# A nanobody against a putative pterin-4-alpha-carbinolamine dehydratase

Our starting design was a 120-residue nanobody, seated across a largely helical face of the putative pterin-4-alpha-carbinolamine dehydratase of Streptomyces solincola. None of these binders was made or tested; every structure and binding effect was predicted.

Target: MGTLAADEVRHRLETMPGWVSDGAGLSKVFRSESFDMSIDFVVAVAELCVEANHHPDLHVRDKRLVTVVFRTRRYGSVTAVDFDLARRVDALFHRMNAI

Starting nanobody: QVQLQESGGGLVQAGGSLRLSCAASGSISRFIFVGWYRQAPGKQRELVAHSFVVGATKYADSVKGRFTISRDNAKNTVYLQMNSLKPEDTAVYYCNALGIPPSSRLVDYWGQGTQVTVSS

Modelled complex:
Amino acid sequence: MGTLAADEVRHRLETMPGWVSDGAGLSKVFRSESFDMSIDFVVAVAELCVEANHHPDLHVRDKRLVTVVFRTRRYGSVTAVDFDLARRVDALFHRMNAI
Amino acid sequence: QVQLQESGGGLVQAGGSLRLSCAASGSISRFIFVGWYRQAPGKQRELVAHSFVVGATKYADSVKGRFTISRDNAKNTVYLQMNSLKPEDTAVYYCNALGIPPSSRLVDYWGQGTQVTVSS
Repeated sequence: MGTLAADEVRHRLETMPGWVSDGAGLSKVFRSESFDMSIDFVVAVAELCVEANHHPDLHVRDKRLVTVVFRTRRYGSVTAVDFDLARRVDALFHRMNAI
Repeated sequence: QVQLQESGGGLVQAGGSLRLSCAASGSISRFIFVGWYRQAPGKQRELVAHSFVVGATKYADSVKGRFTISRDNAKNTVYLQMNSLKPEDTAVYYCNALGIPPSSRLVDYWGQGTQVTVSS
């Protein structure tokens, strides 16, 4: 699994609102409707990532703020797998919060 | 292959109550949520309620305070208690579940629907 060049990272981020790169990983802060929804979201993200065998850092703060961080620890930069999972997390959040 | 079967629909007078059931062929604790959508003739299908696996619930504004979603994991069944029914609640009600099968893709499952008719 190879890393992506900085230009490719910038290009992919153009279509992924709220995701940011620090060069080593991708992160986004999600705002849930309640603490209970934050917990359900964390569990759902965990299930998605276990199936993909690619484990994020997950932080819940202020009840409703969930930070999801993807990085491949063996590499110094973001990978295509990180982006694929980030897109899947966005889809998950959308479906859980659909009206 | 998950199957969802709704029951409990029917004709009821305004102000009355109905309880819908959604029985799943597998464990409902494996879904991210199980819930209910409804569709009236000529309208788009709309969310009624979601029951999320850890415990969160979500309701459409139009049903808050009147409808209550609940689940029985031992019976693999989700319920929608509908009180203070109005003619505007007339629709086909569909059970829906969201899962993550082994492919790690989100999959929606749908029942066949049950008719609820509220007469004035």

We count residues sequentially along each chain, without antibody numbering. The binder's CDR2 loop wrapped around target Asp40, with backbone hydrogen bonds from Val53 through Ala56. Beside them, Phe52 lay against target Met37, Asp40 and Met96, and Lys58 paired with target Glu33. In CDR1, Ile32 met target Ala44, Leu92 and Met96, while Phe33 rested on target Arg95.

CDR3 placed Ile100 against target Glu47 and Leu48, and Leu106 against target Ala91 and Leu92. Its Ser104 backbone bonded to target Arg88, and its Leu98 and Asp108 engaged target Arg95. Each variant was built on, and compared with, the best design so far, which we call the reference.

## Ala56Gly, Pro102Val, Ser104Phe

In the prediction, these replacements seemed highly unfavorable to binding. Gly56 lost alanine's packing against target Asp36 and Met37, and Val102 found no lasting partner. Phe104 reached target Leu48, Ala52 and Leu85 but gave up the backbone bond to Arg88. The added hydrophobic contact apparently could not cover the losses.

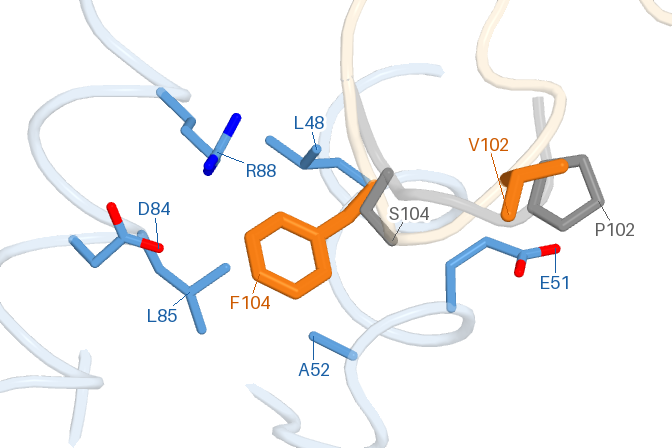
Ser104Phe and Pro102Val, old side chains gray and new ones orange, with target Leu48, Glu51 and Arg88 in blue. The close-ups each come from a single predicted structure, whose polar contacts are dashed; only those that persist from model to model count as bonds in the text.

## Val54Met, Ile100Arg, Arg105Tyr

This variant was predicted to be roughly affinity-preserving. Arg100 formed salt bridges with target Glu47 and Glu51, and Tyr105 removed a positive charge beside target Arg88. However, Met54 lost target Val43, and binder Gly55 lost its bond to target Asp40. Gains and losses may have cancelled, and the reference stood.

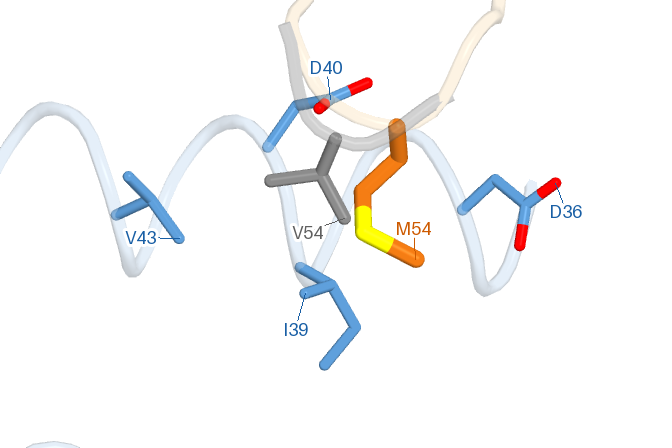
Val54Met with target Ile39, Asp40 and Val43.

## Ile100Asn, Ser104Arg, Arg105Glu

Under these replacements, computed affinity hardly moved, and none was kept. Asn100 surrendered most of isoleucine's packing. Glu105 removed one like charge near target Arg88, but Arg104 introduced another. New hydrogen bonds from binder Lys58 to the target backbone at Asn97 and Ala98 may have compensated.

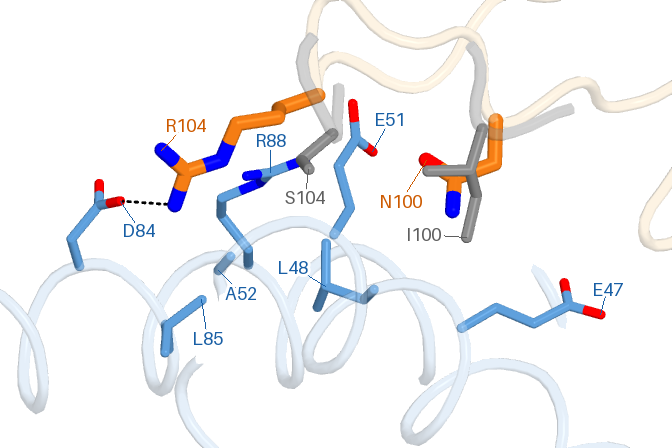
Ser104Arg and Ile100Asn with target Glu47, Leu48 and Arg88.

## Phe33Trp, Val54Ser, Lys58Ile

This binder was expected to bind far less avidly than the reference. It could not be placed reliably, so we can reason only from the old contacts. Isoleucine could not preserve the salt bridge to target Glu33, and serine offered less hydrophobic surface to target Ile39 and Val43.

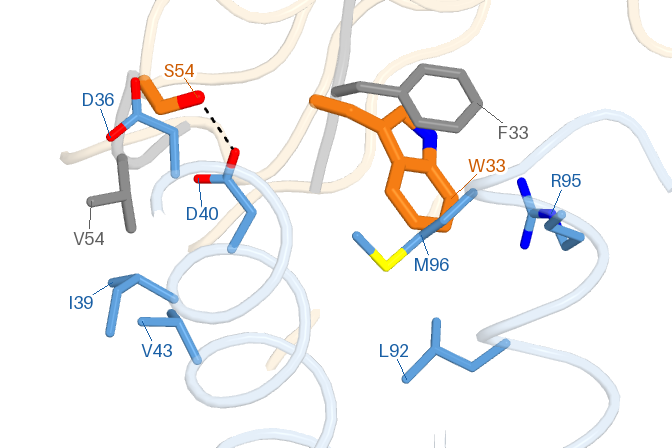
Val54Ser and Phe33Trp with target Asp40, Val43 and Arg95.

## Ile32Tyr, Ser103Gln, Ser104Arg

Bearing these replacements, the binder was modelled as binding much less strongly. Tyr32 kept target Ala44 and Leu92 but lost Met96, Gln103 made no stable contact, and Arg104 retained the backbone bond to target Arg88. Tyrosine may have fitted poorly, though these modest contact changes hardly explained so large a drop.

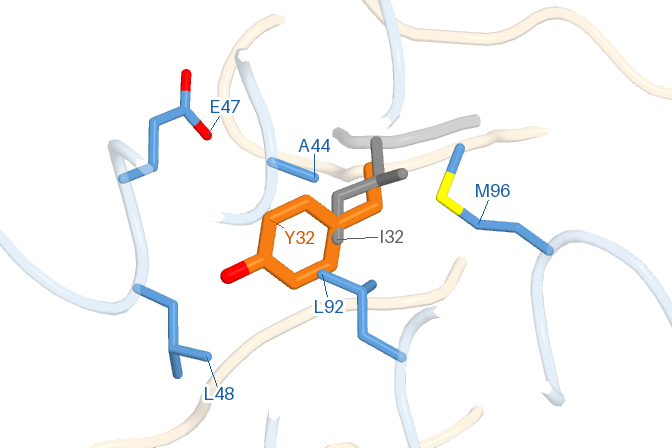
Ile32Tyr with target Ala44, Leu92 and Met96.

## Pro101Gly, Ser103Gly, Ser104Gly

Placed in the reference, these glycines appeared favorable to predicted binding. Gly104 kept its backbone bond to target Arg88, Gly103 gained one, and Gly101 brushed target Glu51. Glycine allows backbone angles that other residues resist, which perhaps let the loop settle around the arginine. All three were carried forward in the new reference.

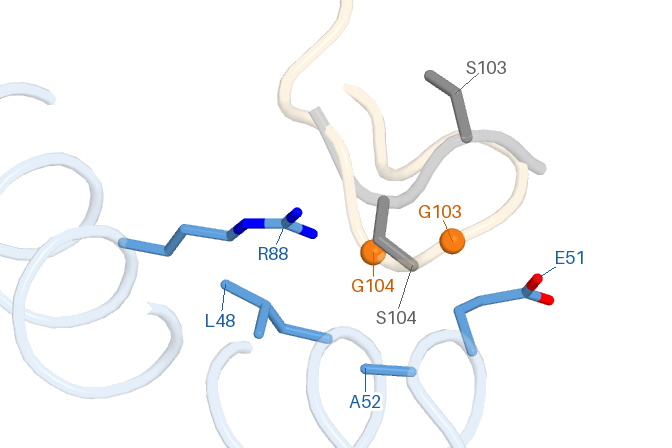
Ser104Gly and Ser103Gly with target Glu51 and Arg88.

## Phe52Arg, Val54Asn, Gly104Asn

The prediction marked this variant as sharply affinity-lowering, with no dependable binding arrangement. Phe52 had covered target Met37 and Met96, and Val54 target Ile39 and Val43. Charged or polar groups probably suited those greasy surfaces badly, although Asn104 could also have contributed.

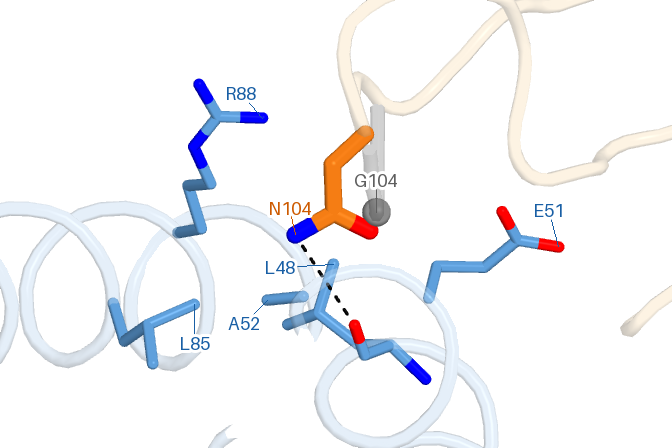
Gly104Asn with target Leu48, Ala52 and Arg88.

## Phe33Pro, Tyr59Phe, Gly104Trp

With these replacements, modelled affinity fell steeply. Pro33 lost target Arg95, while Phe59 still grazed target Ile99. Trp104 spread over target Leu48, Ala52 and Leu85, but the backbone bonds from binder positions 103 and 104 to target Arg88 vanished. As with Phe104, aromatic packing looked like a poor substitute for those bonds.

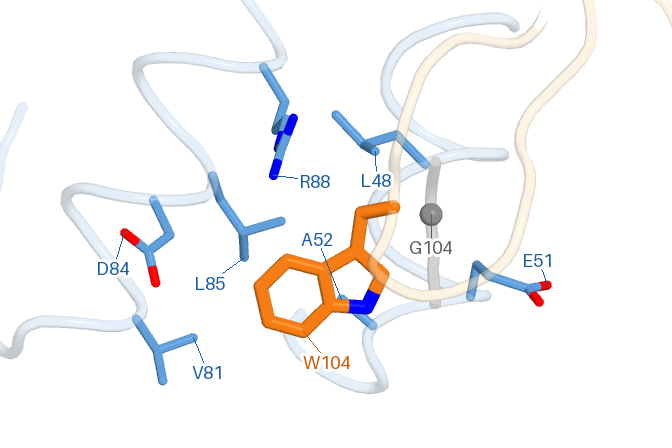
Gly104Trp with target Leu48, Leu85 and Arg88.

## Lys58Leu, Tyr59Asp, Leu98Lys

This binder was predicted to hold the target far less avidly, and its placement was uncertain. Leu58 removed the charge that had paired with target Glu33. Lys98 put a positive charge where leucine had rested on target Arg95, so repulsion was another plausible cost.

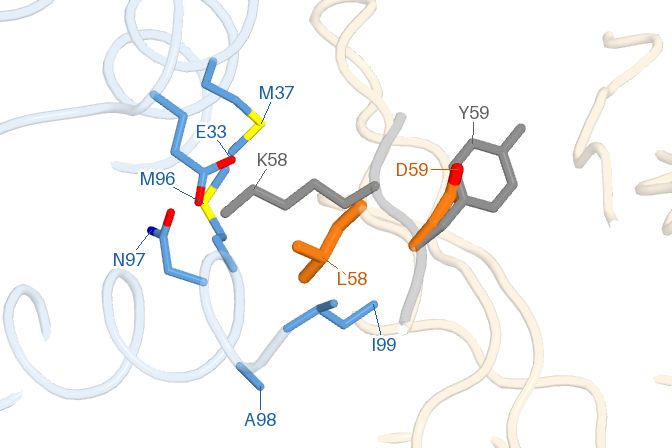
Lys58Leu and Tyr59Asp, overlaid on the earlier design's pose, with target Glu33, Met37 and Ile99.

## Ile32Val, Val34Met, Asp108Glu

Carrying these replacements, the binder had about the same computed strength, and the reference stayed. Val32 touched target Leu92 as well as Ala44 and Met96, and Met34 had no consistent partner. Glu108 preserved the salt bridge to target Arg95, as we might expect when one acid replaces another.

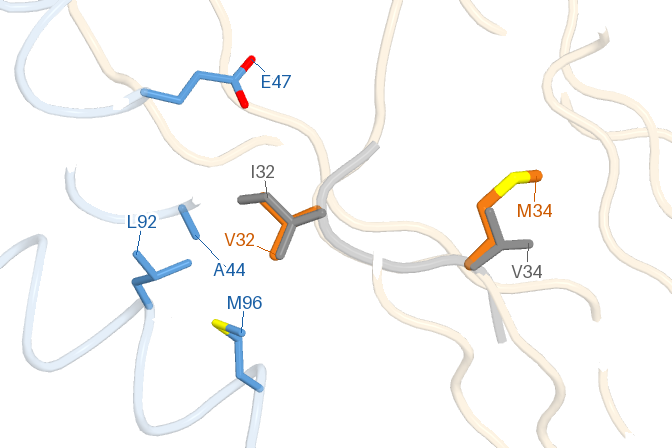
Ile32Val and Val34Met with target Ala44, Leu92 and Met96.

## Ile32Val, Phe33Ala, Val53Arg

Together these seemed inconsequential for predicted binding and were not retained. Val32 kept isoleucine's contacts. Arg53 added a salt bridge to target Glu47 while holding its backbone bond to Asp40, but Ala33 no longer reached target Arg95. That loss may have offset the new charge pair.

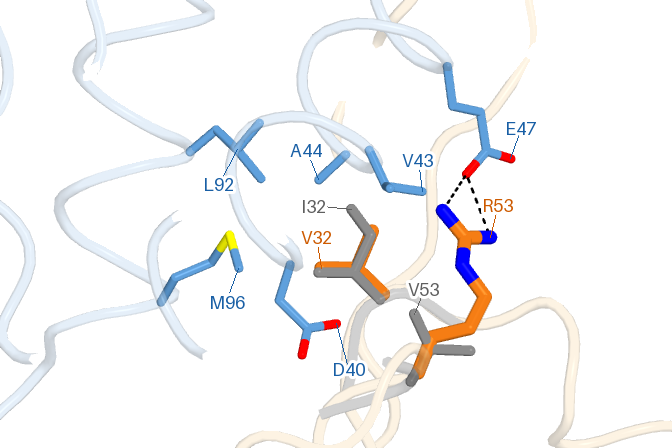
Ile32Val and Val53Arg with target Asp40, Ala44 and Glu47.

## Ile32Val, Val53Arg, Tyr59Phe

This variant was computed to be affinity-enhancing and became the reference, with all three replacements. Arg53 again paired with target Glu47, and Val32 gained target Leu92. Phe59 only skimmed target Ile99, although binder Lys58 now packed there.

The previous variant differed only at binder positions 33 and 59. That suggested the salt bridge paid off when Phe33 remained, though we cannot exclude a contribution from Phe59.

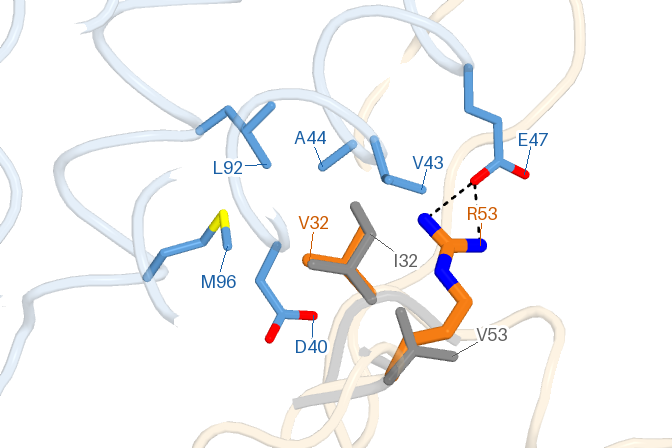
Ile32Val and Val53Arg with target Glu47, Leu92 and Met96.

## Ile100Arg, Gly104Ala, Arg105Glu

Under these replacements, predicted affinity moved downward. Arg100 traded packing against target Glu47, Leu48 and Glu51 for a salt bridge to Glu47, perhaps of little value with binder Arg53 already there. Ala104 kept its backbone bond, but Glu105 scarcely met target Arg88 despite their opposite charges.

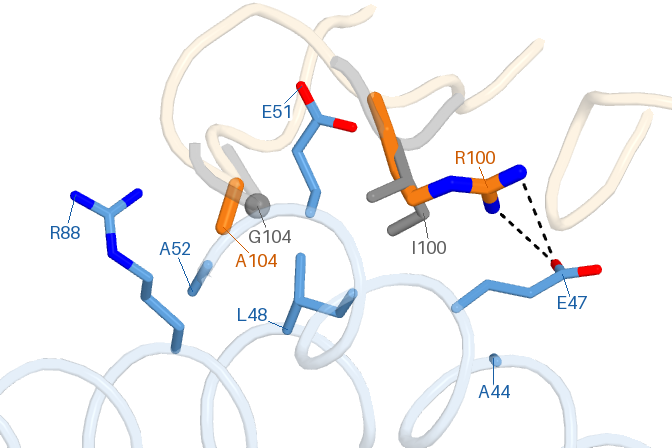
Ile100Arg and Gly104Ala with target Glu47, Leu48 and Arg88.

## His50Tyr, Val54His, Pro102Arg

This binder was expected to bind about as avidly as the reference, which stayed. Tyr50 hydrogen-bonded to the target backbone at Arg95 and Ala98, and His54 added a bond to target Asp40, while Arg102 remained peripheral. Binder Arg53 and Gly55 lost their backbone bonds to that aspartate, possibly cancelling the gains.

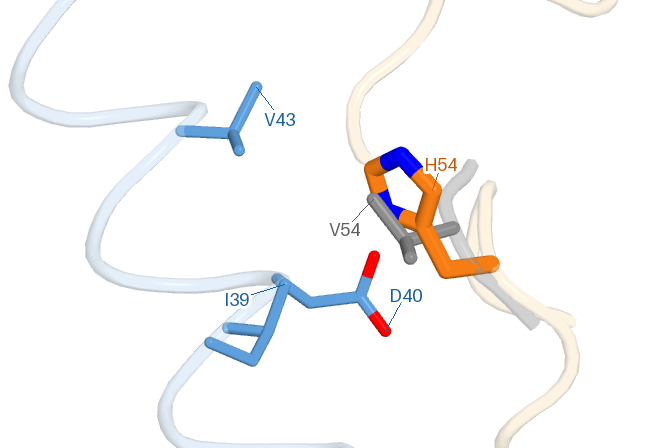
Val54His with target Ile39, Asp40 and Val43.

## Arg30Asp, Val54Tyr, Arg105Gln

Bearing these replacements, the binder showed essentially unchanged modelled strength, and none was adopted. Asp30 lost a marginal contact. Tyr54 kept target Asp40 and Val43 but lost Ile39, and binder Gly55 and Ala56 lost their bonds to target Asp40. Gln105 may have compensated by easing repulsion with target Arg88.

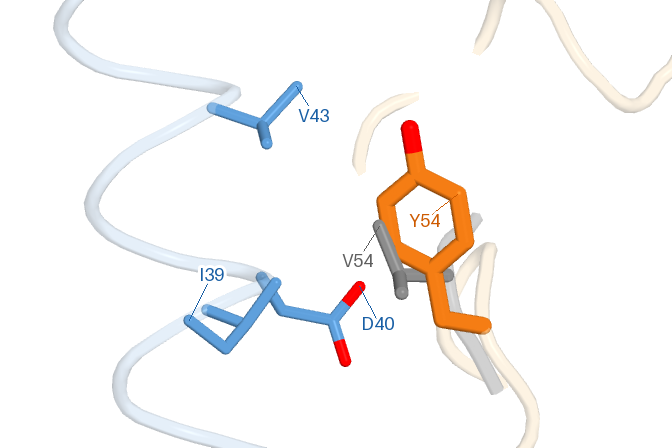
Val54Tyr with target Ile39, Asp40 and Val43.

## Gly101Asp, Gly103Glu, Gly104Asn

In the model, replacing these glycines seemed unfavorable to binding. The backbone bonds to target Arg88 survived, and Asn104 touched target Leu48, but Glu103 lost glycine's bond to the backbone of target Glu51. Asp101 made no lasting contact. Reduced flexibility, or new acids near that glutamate, may have been responsible.

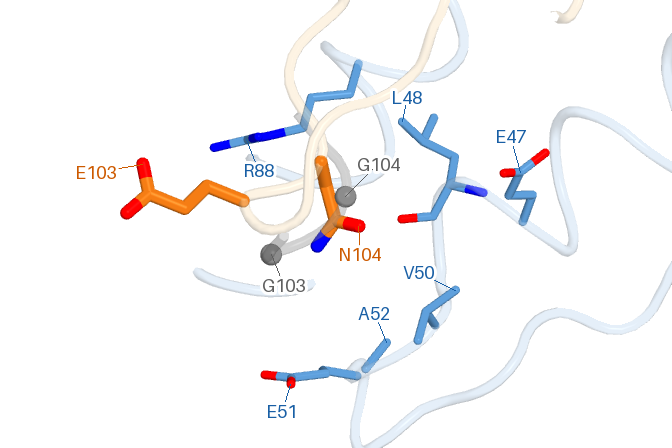
Gly104Asn and Gly103Glu with target Leu48, Glu51 and Arg88.

## Val32Met, Arg53Val, Leu98Asp

This variant was predicted to be strongly affinity-lowering. Val53 forfeited the salt bridge to target Glu47, and Met32 shifted away from target Leu92 and Met96. Asp98 paired with target Arg95, but binder Asp108 lost its own bridge there. Binder Gly104 also released target Arg88, suggesting a wider disturbance of CDR3.

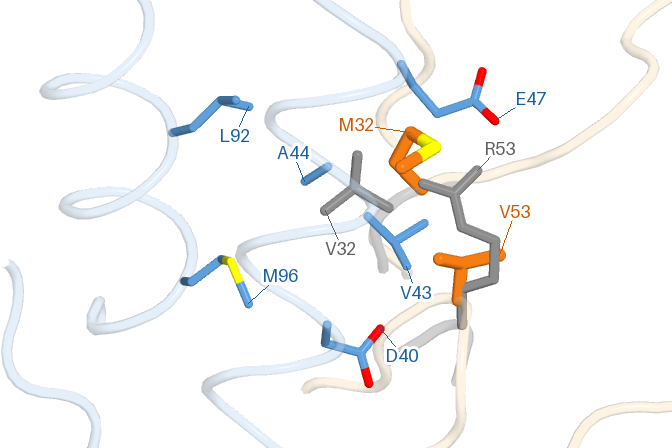
Val32Met and Arg53Val with target Ala44, Glu47 and Met96.

## The final design and what the target wanted

The best design was the reference established by Ile32Val, Val53Arg and Tyr59Phe, added to Pro101Gly, Ser103Gly and Ser104Gly. Its predicted binding was far better than the start's, with a confidently modelled interface.

Final nanobody: QVQLQESGGGLVQAGGSLRLSCAASGSISRFVFVGWYRQAPGKQRELVAHSFRVGATKFADSVKGRFTISRDNAKNTVYLQMNSLKPEDTAVYYCNALGIGPGGRLVDYWGQGTQVTVSS

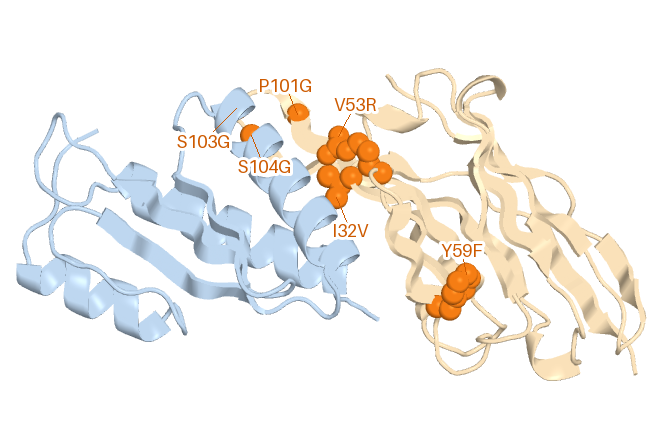
The final complex, with the target pale blue, the binder pale orange and side chains differing from the start as orange spheres.

The predictions favored a CDR2 backbone gathered around target Asp40, and a glycine-rich CDR3 whose positions 103 and 104 bonded to target Arg88. Around these anchors, they favored valine or isoleucine at binder position 32, phenylalanine at 33 and 52, and aliphatic side chains at 98, 100 and 106. Complementary charges completed the interface: binder Arg53, Lys58 and an acid at 108 met target Glu47, Glu33 and Arg95, respectively.

Because replacements came in groups, the warnings belong to combinations. The predictions disfavored variants with tyrosine or methionine at binder position 32, aromatics at 104, acids at 101 and 103, a charge at 98, or no lysine at 58. Position 54 accepted methionine, histidine and tyrosine, whereas serine and asparagine appeared only in poor variants. Overall, the predictions favored new contacts that left the existing backbone bonds and packing intact.